The surface this binder covers on its target, a NUDIX domain-containing protein from Candidatus Jorgensenbacteria, spans a glutamate-rich helix, neighbouring strands and several loops. The binder is a nanobody that reaches this surface with its three CDR loops and part of its framework. All structures and binding effects here are computed rather than measured, so they may be mistaken.

The target sequence is: MKQFTAVRSVIFHRDKILIIRESMRYAGGTQKGKYDFPGGKIEPGEQYDDAVKREVFEETGLRVKVGKPFHVGEWRPEINGERIQIIGIFFECSLSGDSEVKLSSAHDAYKWIEPEEYKQHNITEETERAFKAYLLK

The starting binder is: EVQLVESGGGLVQPGGSLRLSCTASGMILSDNNMGWYRQAPGNQRELAATIISDGGTLYADSVKGRFTISRDKNTVYLQMNSLKPEDTAVYYCHLLNGPSGIGSIGYWGQGTQVTVSS

Predicted complex (target, then binder):
Amino acid sequence: MKQFTAVRSVIFHRDKILIIRESMRYAGGTQKGKYDFPGGKIEPGEQYDDAVKREVFEETGLRVKVGKPFHVGEWRPEINGERIQIIGIFFECSLSGDSEVKLSSAHDAYKWIEPEEYKQHNITEETERAFKAYLLK
Amino acid sequence: EVQLVESGGGLVQPGGSLRLSCTASGMILSDNNMGWYRQAPGNQRELAATIISDGGTLYADSVKGRFTISRDKNTVYLQMNSLKPEDTAVYYCHLLNGPSGIGSIGYWGQGTQVTVSS
């Protein structure tokens, strides 16, 4: 089974956290129509904090400062008939620039939500676990 | 298979300029991101600049204002001005073939050496 490390970014702005929705039209999607945090795989040889900055910028156009990791998640998606193992590391992040979100083609919606409202949104199970971990810390 | 070919490295004096280029070939998706990373001897590879499919750019703080990333289809360029000894590194082209996320595939070039020395 192939294994990857992913980074996920809990981005704060004015006491709200950004969540983004995977597009129904994204061919490579595994959680279509659900919200999660910006992020993706660390590329081989890439520093983890560079991966956070790159993924956030690529998916949202936002520039961030990478804070502390606070949660580790795991999920086993099936991609092209192959089950892979993803270990996700969740980081607190803050904006280092403009707050205007410009989504990539992989995502079609975004929201700035109050952290305690997370259950009101159609989020992935992994995202729910991360919100719980965030609120208990 | 996707291949990346870098060129444009070399030896330059402090304050000088170089222009790197990298051409991606093979099955390249229209939604792709390209960039440049660098690695000095004994150090970890670090991001220098990236450009996304809509033309947006991201720079490391250490190069902002001195380096400019640009692209023409599947060729990415890095214009490096006001070069410093700390810019000495192997520069690697990076392609993320597809939109960002779990399903995209990343590729690395073989690297091109940039040396800044008086």
């Amino acid at each position: 089974m192939k294994q990857f490390t992913a980074v996920r970014s809990v981005i704060f702005h004015r006491d709200k956290i950004l969540i983004i929705r995977e597009s129904m039209r994204y061919a490579g999607g595994t959680q279509k129509g659900k919200y999660d945090f910006p992020g993706g795989k660390i590329e081989p040889g890439e520093q983890y904090d560079d991966a956070v900055k790159r993924e956030v910028f690529e998916e949202t156009g936002l520039r961030v400062k990478v804070g502390k990791p606070f949660h580790v998640g795991e999920w086993r998606p099936e991609i092209n008939g192959e089950r892979i193992q993803i270990i996700g590391i969740f980081f607190e992040c803050s904006l280092s620039g403009d707050s205007e979100v410009k989504l990539s083609s992989a995502h079609d919606a975004y929201k700035w939500i109050e952290p305690e409202e997370y259950k009101q949104h159609n989020i992935t199970e992994e995202t729910e676990r991360a919100f719980k971990a965030y609120l208990l810390k | 298979e996707v291949q990346l070919v870098e060129s444009g490295g070399g030896l330059v004096q402090p304050g000088g300029s170089l222009r790197l280029s990298c051409t991606a070939s093979g099955m390249i998706l229209s939604d792709n991101n390209m960039g440049w990373y660098r690695q000095a001897p004994g150090n970890q590879r670090e991001l220098a600049a990236t450009i996304i499919s809509d033309g947006g750019t991201l720079y490391a703080d250490s190069v902002k204002g001195r380096f400019t990333i640009s692209r023409d289809k599947n060729t990415v360029y890095l214009q490096m001005n006001s070069l410093k000894p700390e810019d000495t590194a192997v520069y690697y082209c990076h392609l993320l073939n597809g939109p960002s996320g779990i399903g995209s595939i990343g590729y690395w070039g073989q690297g091109t050496q940039v040396t800044v020395s008086s």

Numbering runs sequentially along each chain, without an antibody numbering scheme. Each variant is made from the running best, initially the starting binder, and compared with it.

In the binder's CDR2, Ile52 rests against target Phe57 and Glu58, and Leu58 against target Phe57 and Arg63. How would binding shift if the binder took on Ile52→Tyr and Leu58→Asn?

Prediction: It would probably weaken sharply. No reliable pose emerges. A bulkier ring and a polar amide may disrupt the greasy cover over target Phe57, though we cannot separate their effects.

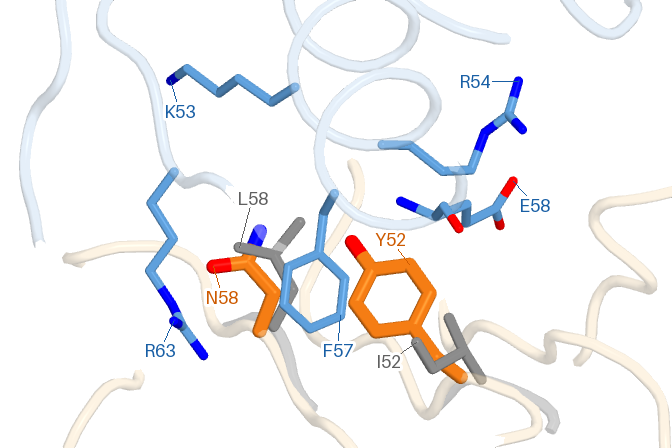
Ile52→Tyr and Leu58→Asn laid onto the earlier pose near target Phe57, Glu58 and Arg63, with old side chains gray, new ones orange and target residues blue. In every panel, a dashed line is a polar contact in that particular model; some don't hold up in repeat predictions, and the text doesn't count them.

In CDR3, binder His94 lies against target Glu43, and binder Pro99 against target Tyr26 and Ala106. Do His94→Tyr and Pro99→Thr together reduce affinity?

Prediction: Yes, affinity seems to decrease. The binder's placement becomes uncertain. Losing proline's ring could loosen the loop, or tyrosine could fit poorly where histidine sat.

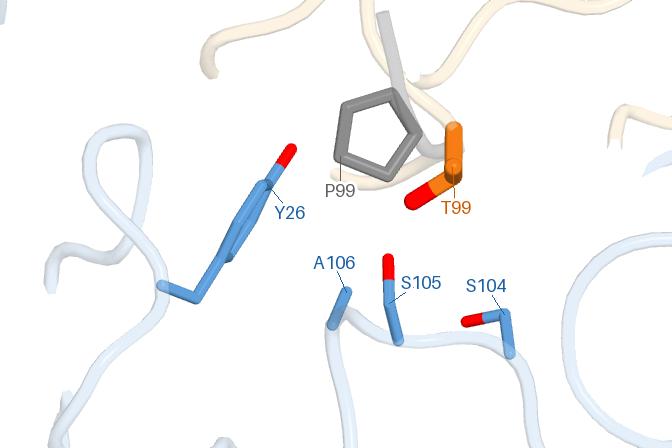
Pro99→Thr near target Tyr26, Ser105 and Ala106.

Binder Asp31, in CDR1, hydrogen-bonds to target Ser105. How would Asp31→Glu change the interaction?

Prediction: It would likely weaken it. Glutamate keeps no steady contact with the target. The charge is the same, so the extra carbon probably puts the carboxylate out of position for that bond.

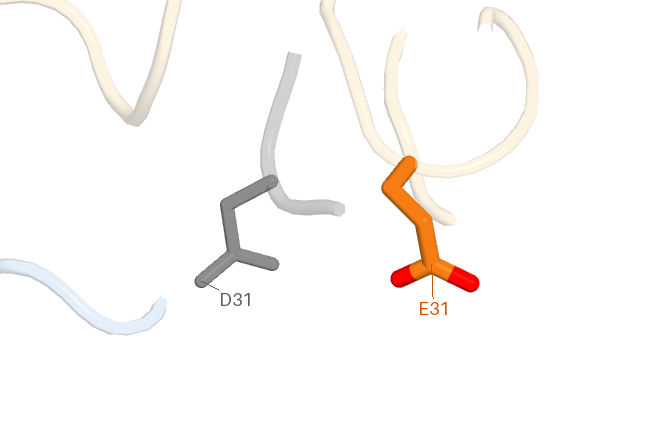
Asp31→Glu, with the old binder laid onto the new pose and no target residue close enough to draw.

In CDR3, binder Ile102 nestles among target Lys41, Ile79 and Ile86, its backbone bonding to Lys41, while binder Gly106 only grazes target Glu43. Does binding get worse or better with Ile102→Lys and Gly106→Glu?

Prediction: Much worse, most likely. No dependable arrangement is found. Each edit brings a charge near a like charge, and the lysine also replaces a hydrophobic contact, so either could be responsible.

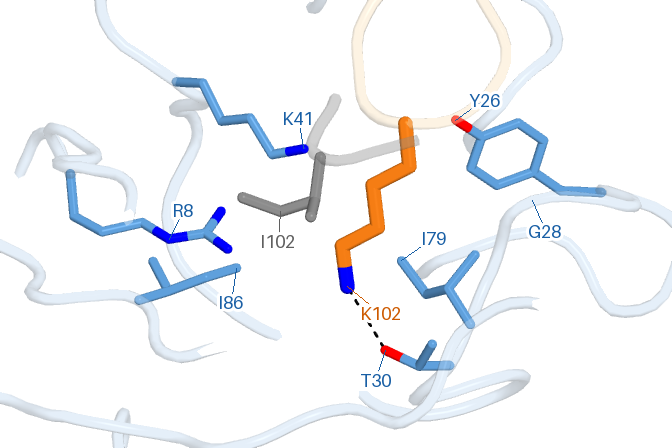
Ile102→Lys among target Arg8, Lys41, Ile79 and Ile86.

Binder Pro99 touches target Tyr26 and Ala106, and the backbone of binder Ser104, also in CDR3, bonds to target Lys41. How would binding shift with Pro99→Ala and Ser104→Asp?

Prediction: It would likely weaken greatly. The complex has no well-defined pose. Aspartate might seem a good partner for lysine, but the existing bond uses the backbone, and either edit could disturb the loop's shape.

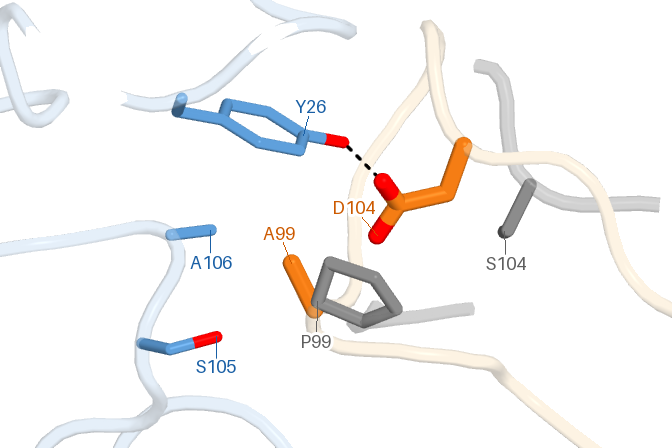
Pro99→Ala and Ser104→Asp, with target Tyr26, Ser105 and Ala106.

Consider binder Pro99 alone, still against target Tyr26 and Ala106. Does Pro99→Trp reduce affinity?

Prediction: Yes, affinity seems to fall steeply. The binder finds no convincing position. Threonine, alanine and tryptophan differ widely in size but all lack proline's backbone constraint, which may be what matters, although only tryptophan is tested alone.

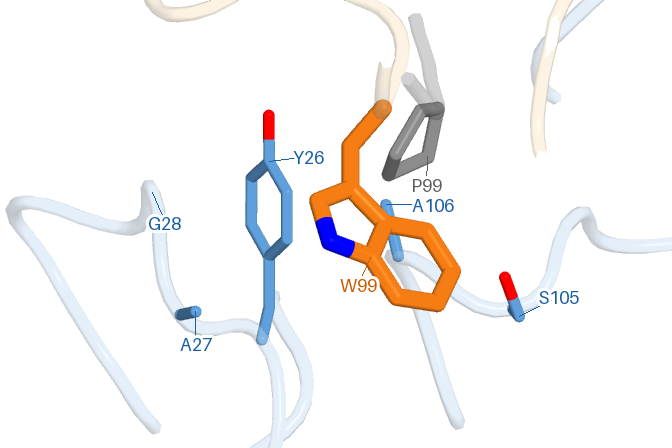
Pro99→Trp near target Tyr26, Gly28 and Ala106.

Binder Thr57, in CDR2, bonds through its backbone to target Arg63, and binder Ser100, in CDR3, leans on target Glu58. How would Thr57→Tyr with Ser100→Lys change the interaction?

Prediction: It would probably weaken it severely. The pose is too uncertain to read contacts from. Both side chains grow and may crowd their surroundings, but we cannot single out either.

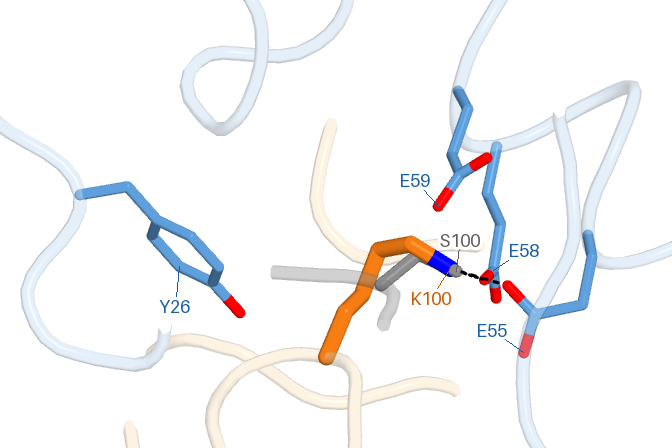
Ser100→Lys near target Tyr26, Glu55, Glu58 and Glu59.

Binder Gly56, in CDR2, just brushes target Phe57. Does binding get worse or better with Gly56→Tyr?

Prediction: Far worse, most likely. No trustworthy pose shows the two rings pairing. Glycine can take backbone angles that other residues resist, and this turn may need them.

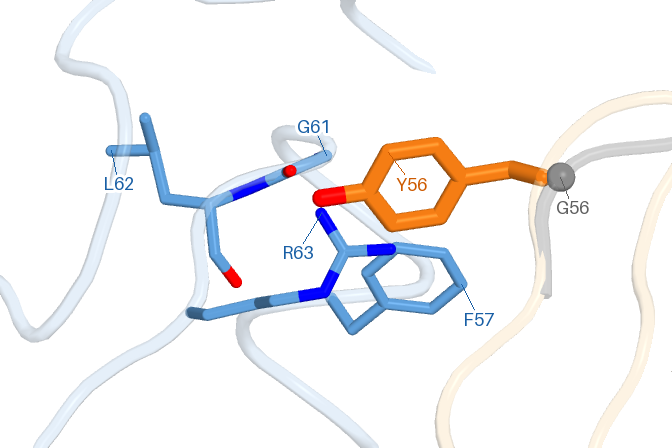
Gly56→Tyr laid onto the earlier pose near target Phe57, Gly61, Leu62 and Arg63.

Binder Gly106 makes only glancing contact with target Glu43. How would binding shift with Gly106→Leu?

Prediction: It would probably weaken a great deal. The docking is again unresolved. Variants with charged glutamate and with greasy leucine here both fare badly, suggesting a need for glycine's smallness or flexibility.

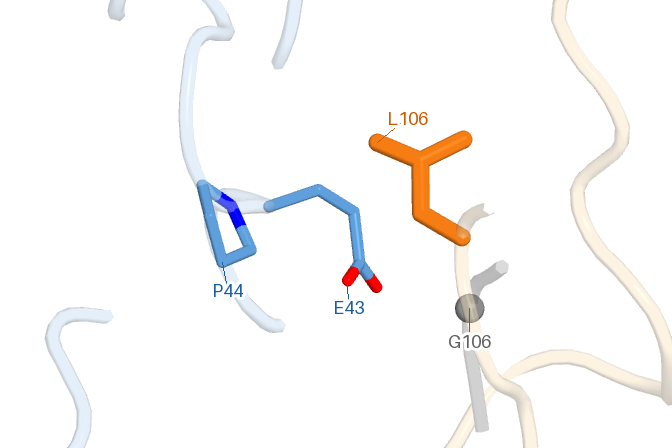
Gly106→Leu beside target Glu43 and Pro44.

Binder Gly103, in CDR3, skims target Tyr26 and Gly28. Does Gly103→Phe reduce affinity?

Prediction: No, affinity seems to increase. The ring settles against target Gly28 and Ile79, probably filling vacant space between two loops and burying nonpolar surface. This variant becomes the running best.

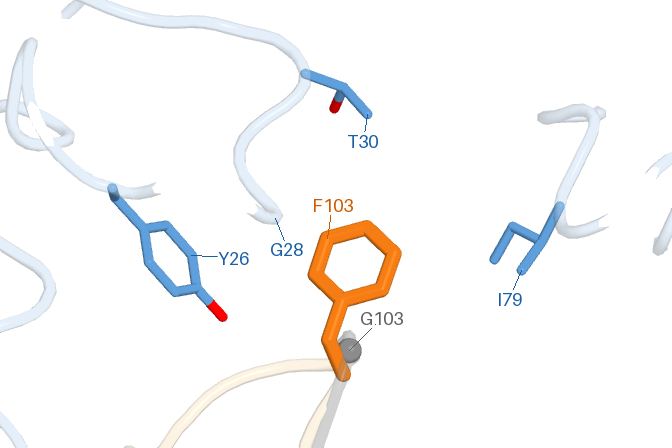
Gly103→Phe among target Tyr26, Gly28, Thr30 and Ile79.

In the running best, binder Ile102 presses against target Lys41 and Ile86 and keeps its backbone bond to Lys41. How would Ile102→Asp change the interaction?

Prediction: It would likely weaken it greatly. Yet aspartate forms a salt bridge with target Arg8 and retains the backbone bond and the Ile86 contact, while binder Gly101 gains backbone bonds to target Glu55 and Glu59. Those contacts do not explain the loss. Burying a charge costs it its water, and a preference for a hydrophobic side chain would fit the lysine variant too.

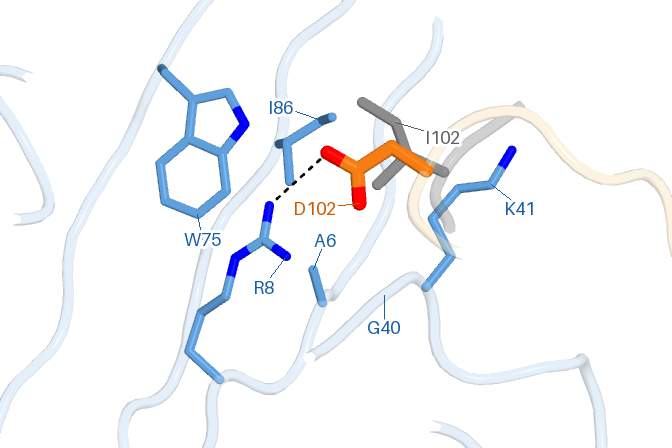
Ile102→Asp near target Arg8, Lys41, Trp75 and Ile86.

Binder Leu96, in CDR3, sits against target Glu43. Does binding get worse or better with Leu96→Arg?

Prediction: Better, most likely. Arginine reaches the helix, forming a salt bridge with target Glu58 and lying along target Arg54, and binder Ser100 gains a hydrogen bond to target Ser104. These gains apparently outweigh the repulsion between the two arginines. The edit joins Phe103 in the running best.

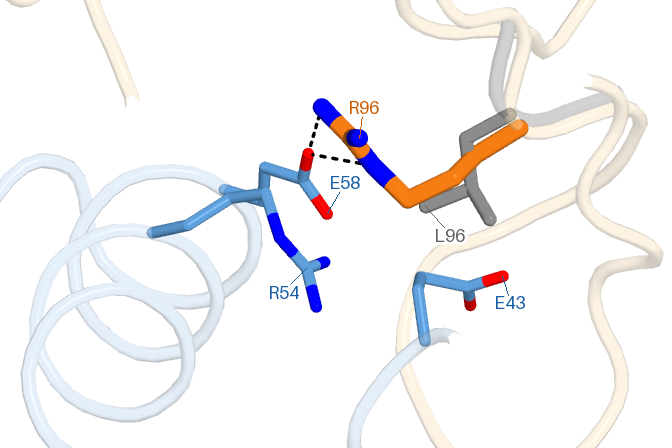
Leu96→Arg near target Glu43, Arg54 and Glu58.

Binder Ser100 now touches target Glu58 and Glu59 and hydrogen-bonds to target Ser104. How would binding shift with Ser100→Lys alone?

Prediction: It would likely weaken. Lysine makes salt bridges with target Glu55 and Glu59, and binder Ile102 and Phe103 pick up nonpolar contacts. However, serine's hydrogen bond disappears and binder Arg96 moves off target Arg54. The long side chain may force a rearrangement that costs more than the bridges return.

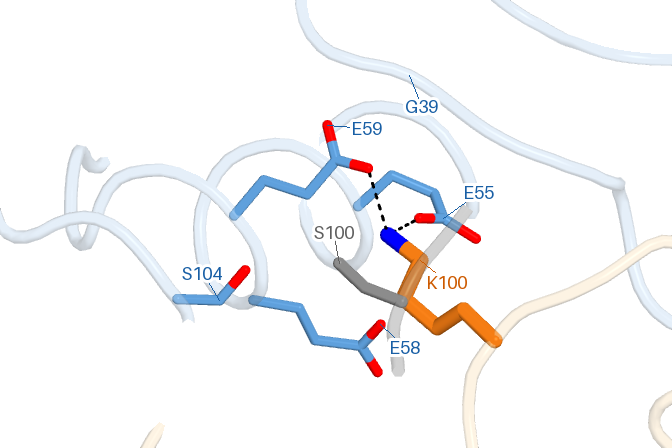
Ser100→Lys near target Glu55, Glu58, Glu59 and Ser104.

Binder Leu58 lies against target Phe57 and Arg63, and binder Phe103 against target Ile79. Do Leu58→Met and Phe103→Tyr together reduce affinity?

Prediction: No, affinity seems to rise. Methionine stays on target Phe57 and trades Arg63 for Lys53. Tyrosine keeps target Ile79, adds contact with Tyr26 and Gly29, and hydrogen-bonds to Glu22 and to both the side chain and backbone of Thr30. Binder Arg45, Thr50 and Ile102 also gain contacts. The hydroxyl plausibly anchors the ring, but methionine may contribute too. Both edits enter the running best.

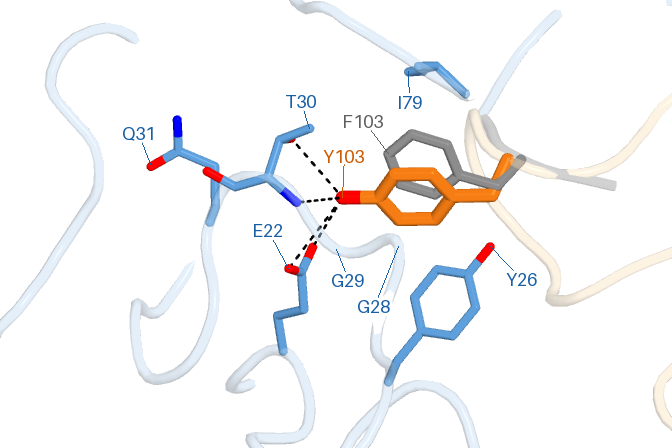
Phe103→Tyr among target Glu22, Tyr26, Gly29, Thr30 and Ile79.

With those edits in place, binder Ser100 touches and hydrogen-bonds to target Glu59. How would Ser100→Lys change the interaction in this setting?

Prediction: It would probably weaken it. Lysine now points elsewhere, forming salt bridges with target Glu22 and Asp36 and a hydrogen bond to target His107. Meanwhile, binder Gly101 loses its backbone bond to target Glu55, binder Arg45 its bond to target Gln47, and binder Ile102 its contact with target Ile79. Again, lysine seems to gain partners at its neighbours' expense.

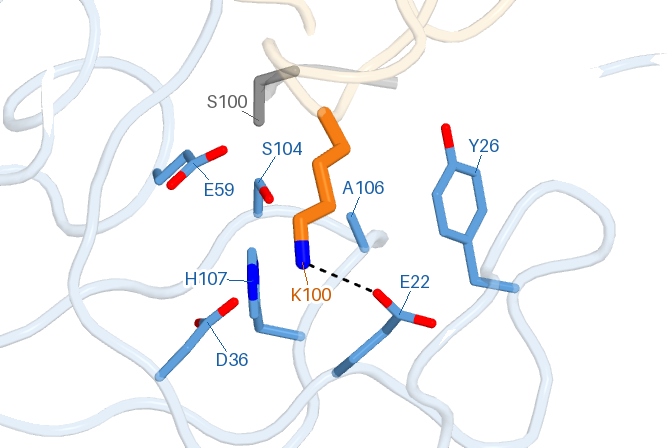
Ser100→Lys near target Glu22, Asp36, Glu59 and His107.

The best design overall carries Leu58→Met, Leu96→Arg and Gly103→Tyr. It is predicted to bind far better than the starting binder, with a confidently modelled interface.

Its sequence is: EVQLVESGGGLVQPGGSLRLSCTASGMILSDNNMGWYRQAPGNQRELAATIISDGGTMYADSVKGRFTISRDKNTVYLQMNSLKPEDTAVYYCHLRNGPSGIYSIGYWGQGTQVTVSS

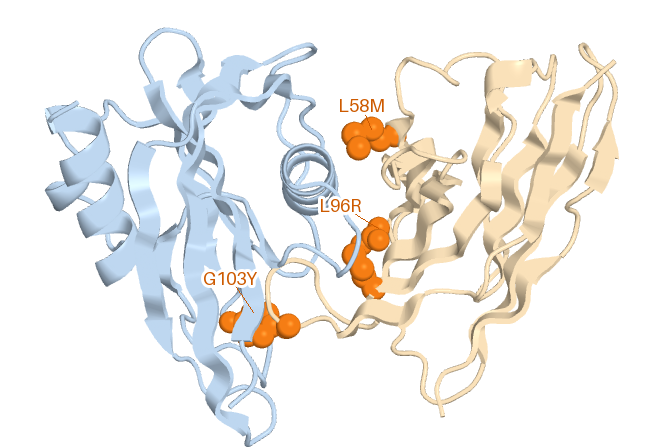
The final complex, with the target pale blue, the binder pale orange and side chains that differ from the start as orange spheres.

So what does this target want from a binder? The predictions favor a CDR3 with an aromatic ring at 103 against target Ile79, preferably tyrosine, which also reaches target Glu22 and Thr30. They favor arginine at 96 for target Glu58, hydrophobic isoleucine at 102 against target Ile86, proline at 99 and small serine at 100, with the loop's backbone bonded to target Lys41, Glu55 and Glu59.

Elsewhere on the binder, they favor short Asp31 for target Ser105 and nonpolar Ile52 and Met58 over target Phe57, though methionine is never tested alone. Framework residues Tyr37, Gln44, Arg45, Leu47 and Trp108 also carry the modelled interface, but none is edited.

The predictions argue against bulk at binder Gly56 and Gly106, replacing Pro99, a charge at 102 and lysine at 100. On this charged surface, a new salt bridge appears to help only when the side chain making it also suits its surroundings.